Fitting a nanobody to the N-terminal domain of DsbD

A glutamate sits on a loop of the target, with an aspartate beside it and a pair of cysteines nearby. The target is a Myxococcaceae protein containing the N-terminal domain of the thiol:disulfide interchange protein DsbD, and the binder is a nanobody. Every structure and effect described here is a prediction, with no binding measurements behind it.

Target sequence: MDPASLYEVTTEGTSTQVKAGEKGTFVLAIKSKAGAHVSDEAPLKLELKGSQLTPAKEKLVLADSVARKAEGQAFADPRFEVPFTAAAAGKGSLDAKLVFFICTEKLCARQQKTFSLPVEVL

Starting nanobody: QVQLQESGGGLVQAGGSLRLSCAASGYTVSSYATGWYRQAPGKEREFVAAILTSGITAYADSVKGRFTISRDNAKNTVYLQMNSLKPEDTAVYYCAATERGRGDLYYWGQGTQVTVSS

Computed backbone of the complex, before any changes:
């Protein structure tokens, strides 16, 4: 089984346009498939860099996830919502590197994903 | 009180092997995720390997296939077998433990030096 088939990563909800002087939001969520979960015992790292954009936080860990477990559930799919600012109009980008472990009852495997997201500053 | 005591570090030639031990007290090793981190001079502390509460193991890519983590519940001890050692494995190795659901809160040992010479 390919561990990459056990989850999806989405950046839906990330701002694609912001006005200069205003804040946008970078969004990243991991959605695990049935029988899998993101480990809360092995490390997660999210590194976020802006070009012409300044994220509020550049190095994130699982504790920075805004997702909460529902009562009675063992795991929550992580979700990150990171504000960013832009000083001047023009083209910017957000570059993200995510490392985490996807686990089942039989395995935990290291996963790495990268994203480069354009943001237009008006 | 949670205590972690590392042993087994030392000087070894490249290609050689070492076995690190982490003796735990104040908790049962099967109740926490226990693992190893390392820090080389001038670098951030990095994840090496962990054995999770379920008994499943996780490894950094740089050590997978060379290092093996294991747990002896009767001795309340976690081991790291390090084979095919390289000079870039030179670091202080720390045993670390975390409760499930407290993923940013670790209990740390004092560290043991591993030096791999060419």
């Amino acid at each position: 089984m390919d561990p990459a088939s056990l989850y999806e990563v989405t950046t839906e909800g990330t701002s694609t346009q912001v006005k200069a002087g205003e804040k946008g939001t970078f969004v990243l969520a991991i959605k695990s498939k049935a029988g899998a979960h993101v480990s809360d015992e092995a490390p997660l790292k999210l590194e976020l860099k802006g070009s012409q954009l300044t994220p509020a936080k550049e190095k994130l860990v699982l504790a920075d996830s805004v997702a909460r477990k529902a009562e009675g559930q063992a795991f929550a799919d992580p979700r990150f919502e990171v504000p960013f600012t832009a000083a001047a109009a023009g083209k910017g980008s957000l570059d993200a590197k995510l490392v985490f472990f996807i686990c089942t009852e039989k395995l935990c495997a290291r996963q790495q994903k990268t994203f480069s997201l354009p943001v237009e500053v008006l | 009180q949670v205590q972690l005591q590392e042993s087994g570090g030392g000087l070894v030639q490249a290609g050689g092997s070492l076995r690190l031990s982490c003796a735990a007290s104040g908790y049962t090793v099967s109740s926490y995720a226990t693992g190893w981190y390392r820090q080389a001079p001038g670098k951030e502390r990095e994840f090496v390997a962990a054995i999770l509460t379920s008994g499943i193991t996780a490894y950094a890519d740089s050590v997978k296939g060379r290092f093996t983590i294991s747990r002896d519940n009767a001795k309340n001890t976690v081991y790291l077998q390090m084979n095919s050692l390289k000079p870039e494995d030179t670091a202080v190795y720390y045993c670390a433990a975390t409760e499930r659901g407290r993923g940013d809160l670790y209990y740390w040992g004092q560290g043991t030096q591993v030096t791999v010479s060419s």

Residues are numbered sequentially along each chain, without an antibody numbering scheme. The glutamate is target E41. At the start, the binder's A33, L52, T53 and R100 gather around it, while binder F47 and A58 rest on target F101. A script picks the substitutions, and each candidate is built on the running best and compared with it.

1. G103L, in the binder's CDR3, is predicted to be helpful. Glycine only grazes target D40, whereas leucine packs against it and against L62 and A63 on a short target helix. Binder R100 also settles onto D40. Covering that greasy helical patch is a plausible source of the gain, and this candidate becomes the running best.

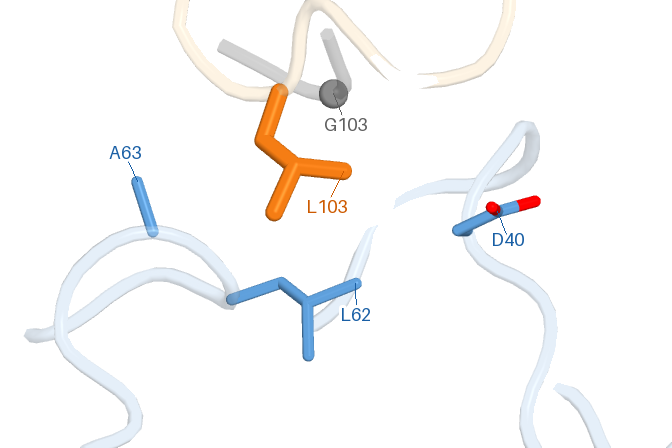
G103L beside target D40, L62 and A63, with the old side chain in gray, the new one in orange and target residues in blue. Only one of the repeated predictions is pictured each time, with dashes for its possible hydrogen bonds; the discussion ignores those that don't recur across predictions.

2. Y59G in CDR2 and R100M in CDR3 together rank worse. Binder position 59 skims target F101 and R110 either way. The arginine, however, packs on target D40, E41 and F75, forms a salt bridge with D40 and hydrogen-bonds to the A74 backbone, while methionine merely brushes E41. Losing a positive charge beside an acidic loop is the likelier cause, though the substitutions are not tested separately.

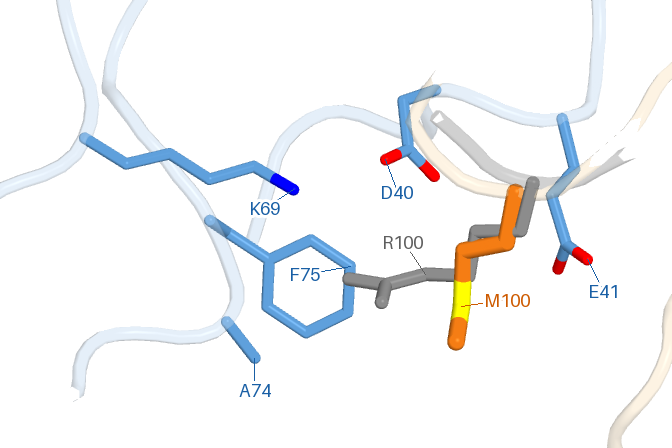
R100M with target D40, E41, K69, A74 and F75.

3. With L52I in CDR2, predicted binding is weaker. Both side chains pack on target E41, so the contacts offer no explanation. Isoleucine branches closer to the backbone, which may suit this spot less well.

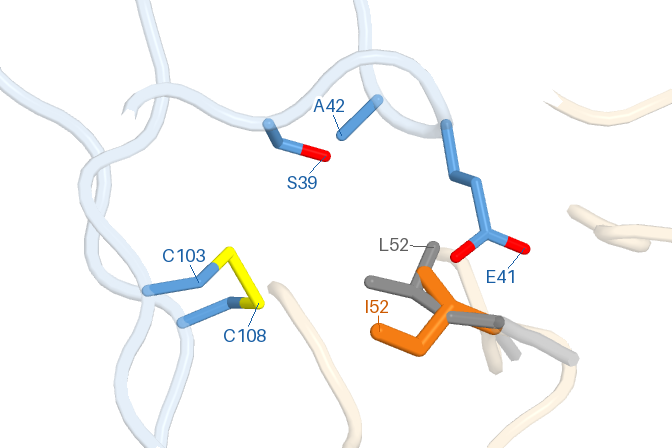
L52I among target S39, E41, A42, C103 and C108.

4. D104M in CDR3 gives a better predicted binder. Aspartate packs only on target A63, but methionine lies along target D40, E41, A42 and P43 and reaches L62. Elsewhere, binder L52 picks up target C108, G101 makes a backbone hydrogen bond with D40, and R100 gains a salt bridge to E41 while giving up its D40 packing and A74 bond. A flexible, uncharged chain probably suits this acidic loop better than another negative charge. The substitution is carried forward.

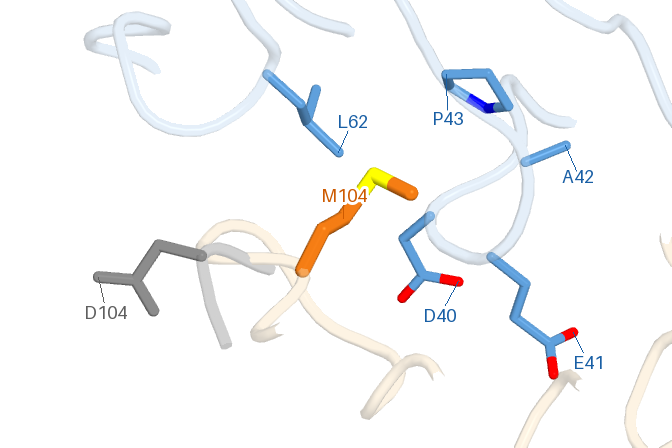
D104M with target D40 to P43 and L62, the old binder laid onto the new pose.

5. The pairing of V29T in CDR1 with A58V in CDR2 ranks worse. Binder position 29 has no stable contact in either form. Valine at 58 keeps target F101 and adds C108, but binder L52 loses C108, I56 loses target E105, and R100 loses its salt bridge to D40. The larger side chain may crowd its neighbours, although an effect of V29T cannot be excluded.

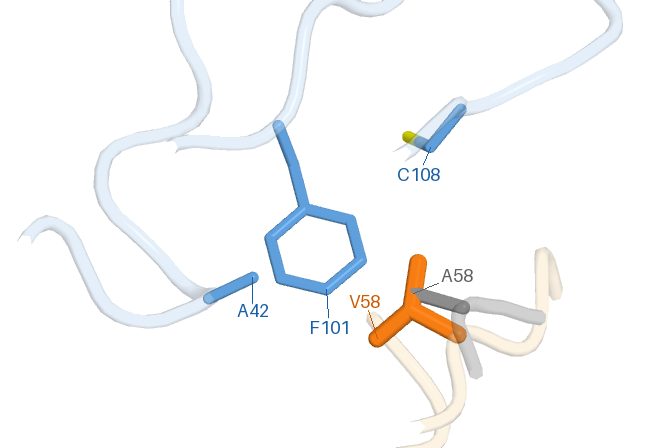
A58V near target A42, F101 and C108.

6. Y32L in CDR1 plus T98V in CDR3 makes predicted binding stronger. Binder position 32 stays clear of the target, and valine at 98 lightly touches target D40 and E41, where threonine grazes only E41. Binder R100 regains its packing on D40, while G101 loses its backbone-to-backbone bond there. These small shifts do not explain the gain or show which substitution is responsible. Both join the running best.

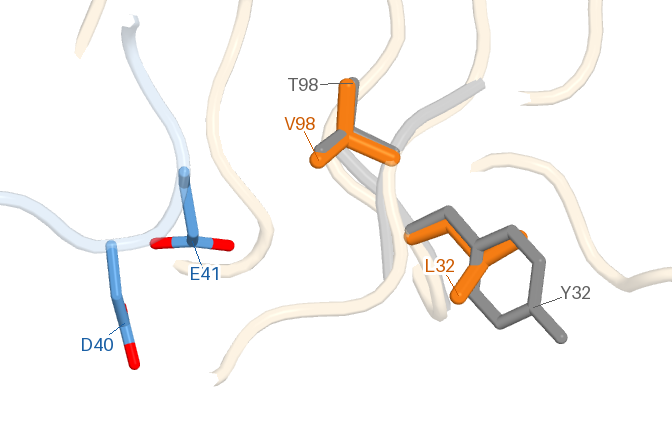
T98V and Y32L, with target D40 and E41.

7. Combining V98G and M104D in CDR3 is predicted to be very harmful. Neither new residue holds a contact with the target, so the methionine's packing on target D40, E41, A42 and L62 disappears. Binder L52, G101 and R102 lose contacts too. Candidate 4 suggests that the aspartate is much of the problem, though glycine may also loosen the loop.

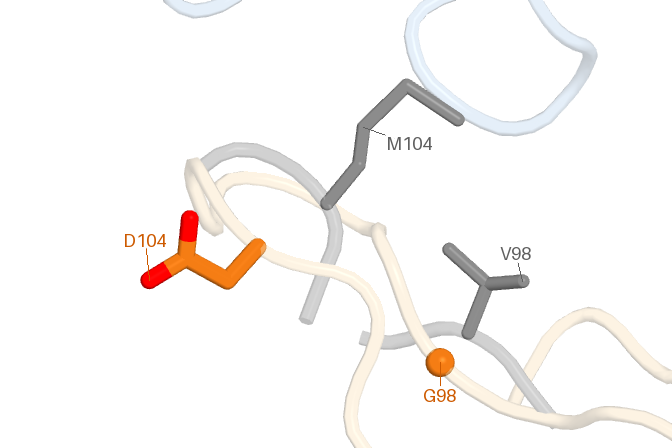
M104D and V98G, the old binder laid onto the new pose, with no target residue close enough to draw.

8. L103A with M104D, both in CDR3, also ranks far worse. By now leucine 103 only brushes target A63, and alanine is just as marginal against L62. Aspartate 104 touches A63 instead of the acidic loop. Binder V98 gains packing on target E41, but T53 loses its backbone hydrogen bond to that residue and R100 its salt bridge. M104D is again the main suspect, with the share due to L103A unknown.

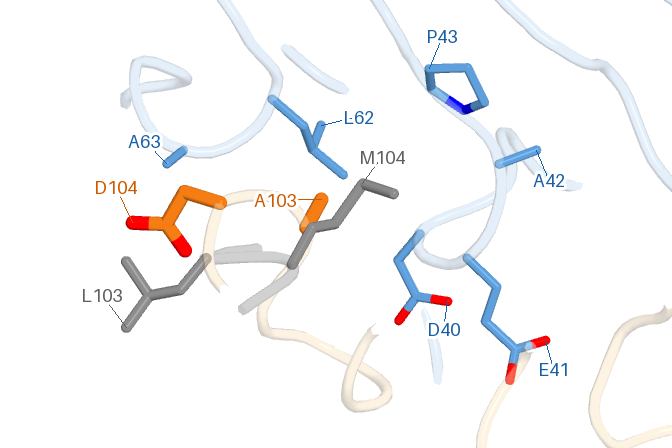
M104D and L103A with target D40 to P43, L62 and A63.

9. L52R in CDR2 yields a far poorer predicted binder. Leucine packs between target E41 and C108, and with arginine the complex has no reliable pose. A positive charge might look attractive beside a glutamate, but this space appears to need a compact, nonpolar side chain.

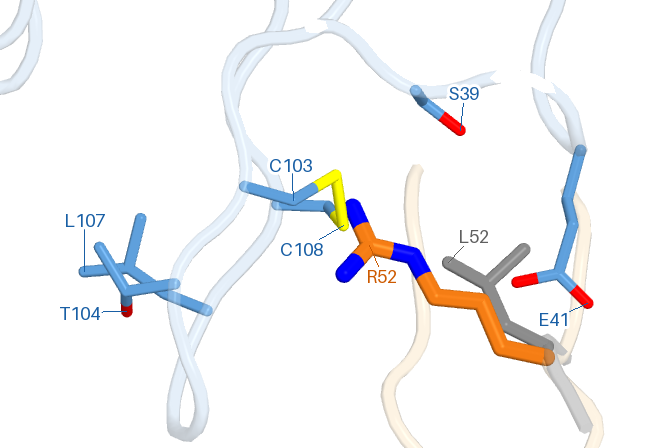
L52R laid onto the earlier pose, near target S39, E41, C103, T104, L107 and C108.

10. Predicted binding is much weaker with Y106D in CDR3. The tyrosine only just reaches target P43, and aspartate makes no lasting contact. Binder L103 gains packing on the target helix, but L52 loses C108, R100 its bridge to E41, and R102 its packing on L62. So large an effect from so slight a contact suggests that the ring supports the shape of CDR3, or that added negative charge is unwelcome.

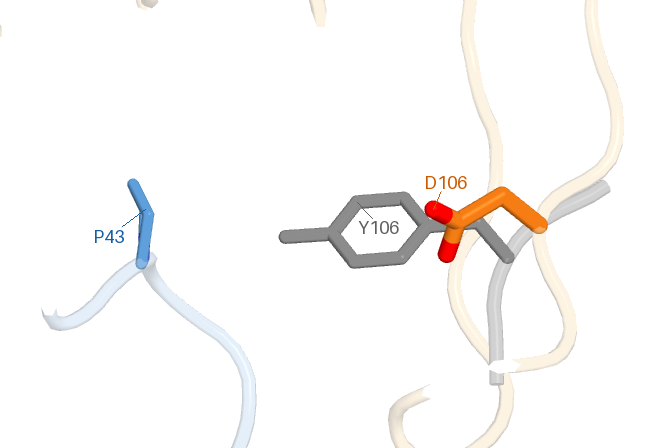
Y106D beside target P43.

11. R102N in CDR3 ranks worse. Arginine packs on target L62, A63 and R68 and hydrogen-bonds to the A63 backbone. Asparagine keeps only the backbone-to-backbone bond with A63. The long side chain's contacts seem to outweigh any repulsion from the similarly charged target R68.

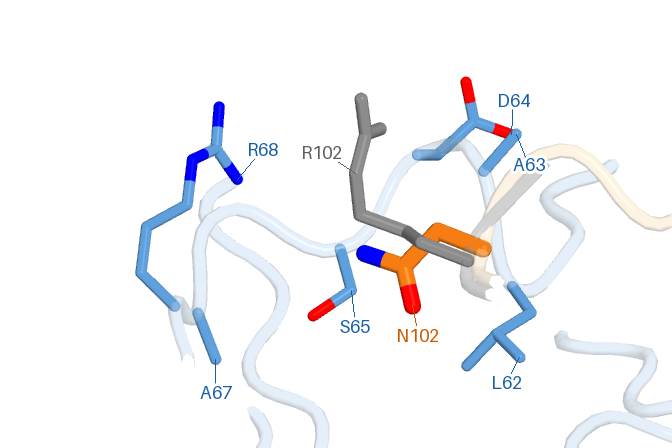
R102N with target L62, A63, D64, S65, A67 and R68.

12. M104F in CDR3 is predicted to be very harmful. The ring packs on target D40, L62 and A63 but misses E41 and A42, which methionine reaches. Binder R100 loses its bridge to E41 and ends up near the positive target K69, while L52 and R102 each shed packing. Being hydrophobic is apparently not enough here.

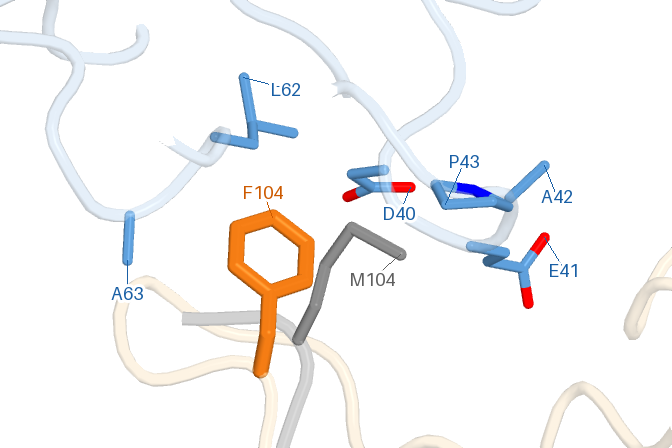
M104F with target D40 to P43, L62 and A63.

13. M104I, at the same position, ranks far worse. Of the methionine's contacts, isoleucine retains only a faint touch on target D40. Binder R100 loses its E41 bridge and its packing on target F75, and G101 loses its hydrogen bond to D40. A shorter, branched chain probably cannot reach along the loop.

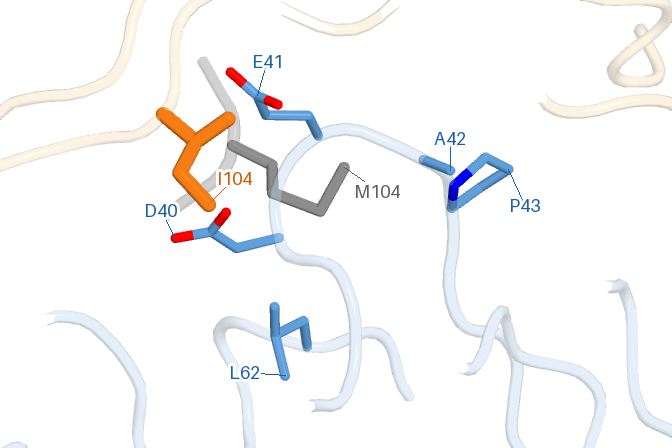
M104I with target D40 to P43 and L62.

14. T57A in CDR2 is predicted to be harmless, ranking about level with the running best. Threonine and alanine both barely reach target C108, so the hydroxyl seems to add little. The running best keeps its threonine.

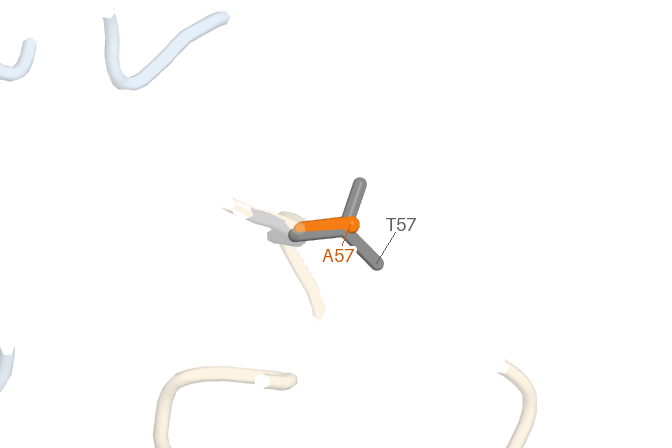
T57A, with no target residue close enough to draw.

15. Together, L52I and T53D in CDR2 make a far poorer predicted binder, with no dependable pose. The original T53 packs on target E41 and hydrogen-bonds to it through both side chain and backbone. Aspartate would put a negative charge against that glutamate. L52I alone costs less in candidate 3, which points toward T53D, although that comparison uses an earlier design.

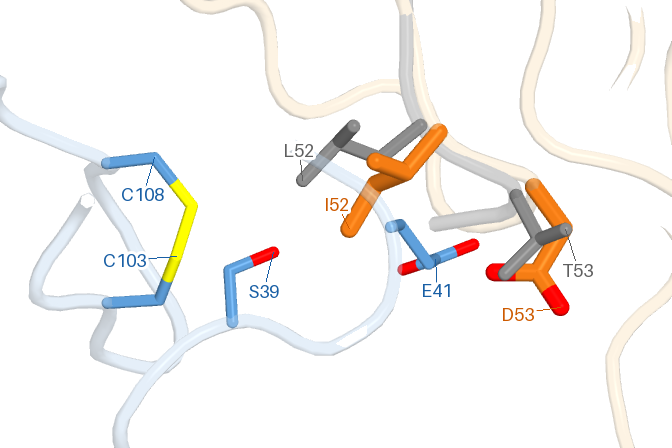
L52I and T53D laid onto the earlier pose, near target S39, E41, C103 and C108.

16. I56K in CDR2 leaves predicted binding much weaker. Lysine keeps the isoleucine's packing on target E105, K106, L107 and C108 and even adds hydrogen bonds to the backbone of T104 and E105, while binder R100 loses its bridge to E41. The local contacts do not account for the drop. One possibility is that those bonds fail to repay the cost of partly burying a charge.

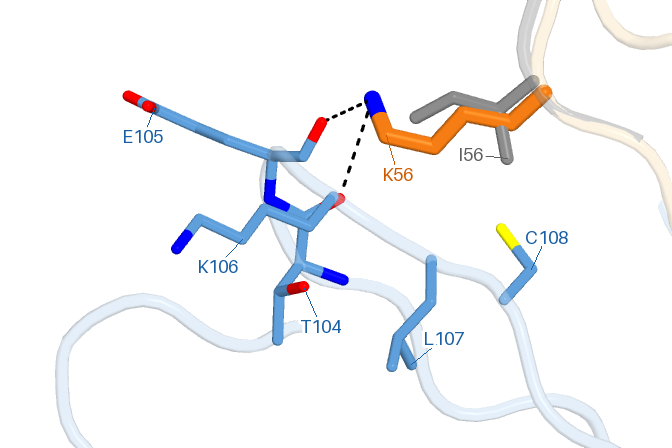
I56K against target T104 to C108.

17. L52K in CDR2 ranks far worse. The leucine's packing on target E41 and C108 gives way to a complex with no trustworthy pose. As with arginine, a long, charged side chain seems a poor match for this space.

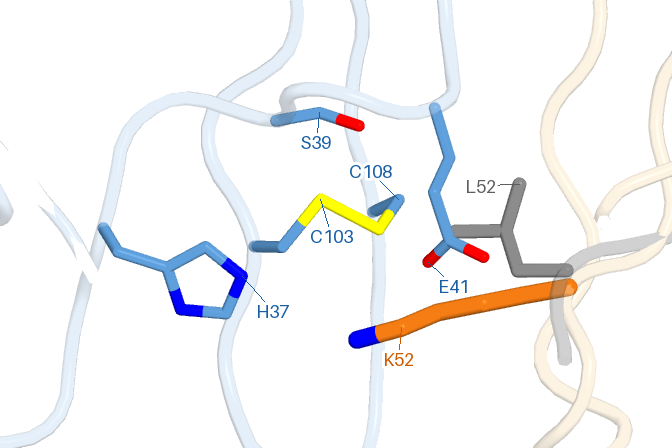
L52K laid onto the earlier pose, near target H37, S39, E41, C103 and C108.

18. M104Y in CDR3 is predicted to be harmful. Like phenylalanine, tyrosine packs on target D40, L62 and A63 and misses E41 and A42. Binder R100 loses its E41 bridge, G101 its D40 bond and R102 its L62 packing. The penalty is smaller than with phenylalanine, for reasons the contacts leave unclear.

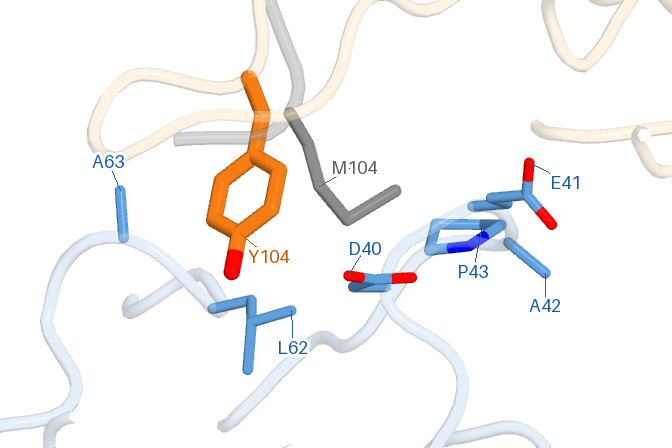
M104Y with target D40 to P43, L62 and A63.

The best design overall is candidate 6, which carries Y32L, T98V, G103L and D104M. It ranks far better than the start, and its interface is predicted with confidence.

Final nanobody: QVQLQESGGGLVQAGGSLRLSCAASGYTVSSLATGWYRQAPGKEREFVAAILTSGITAYADSVKGRFTISRDNAKNTVYLQMNSLKPEDTAVYYCAAVERGRLMLYYWGQGTQVTVSS

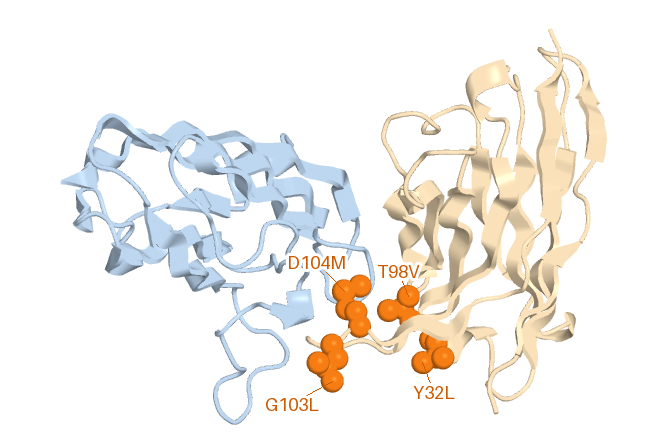
The whole final complex, with the target in pale blue, the binder in pale orange and the side chains that differ from the start as orange spheres.

The predictions favor a binder that surrounds target D40 and E41 with complementary side chains: arginine at 100 for salt bridges, threonine at 53 for hydrogen bonds, leucine at 52 between E41 and C108, and a slender methionine at 104 stretching from the acidic loop to L62. On the flanks, they favor nonpolar isoleucine at 56 against target E105 to C108, arginine at 102 against the helix, leucine over glycine at 103, and tyrosine at 106. Binder F47 and A58 cover target F101, while framework E44 pairs with target K45 and K59, and D61 with R110. Of those binder residues, only A58 is ever varied.

The predictions disfavor positive charge at binder positions 52 and 56, isoleucine at 52, and rings or branching at 104. Aspartate fares poorly at 104 and 106, and probably at 53. Across these candidates, a side chain's shape and its effect on its neighbours tend to matter more than simply adding a contact.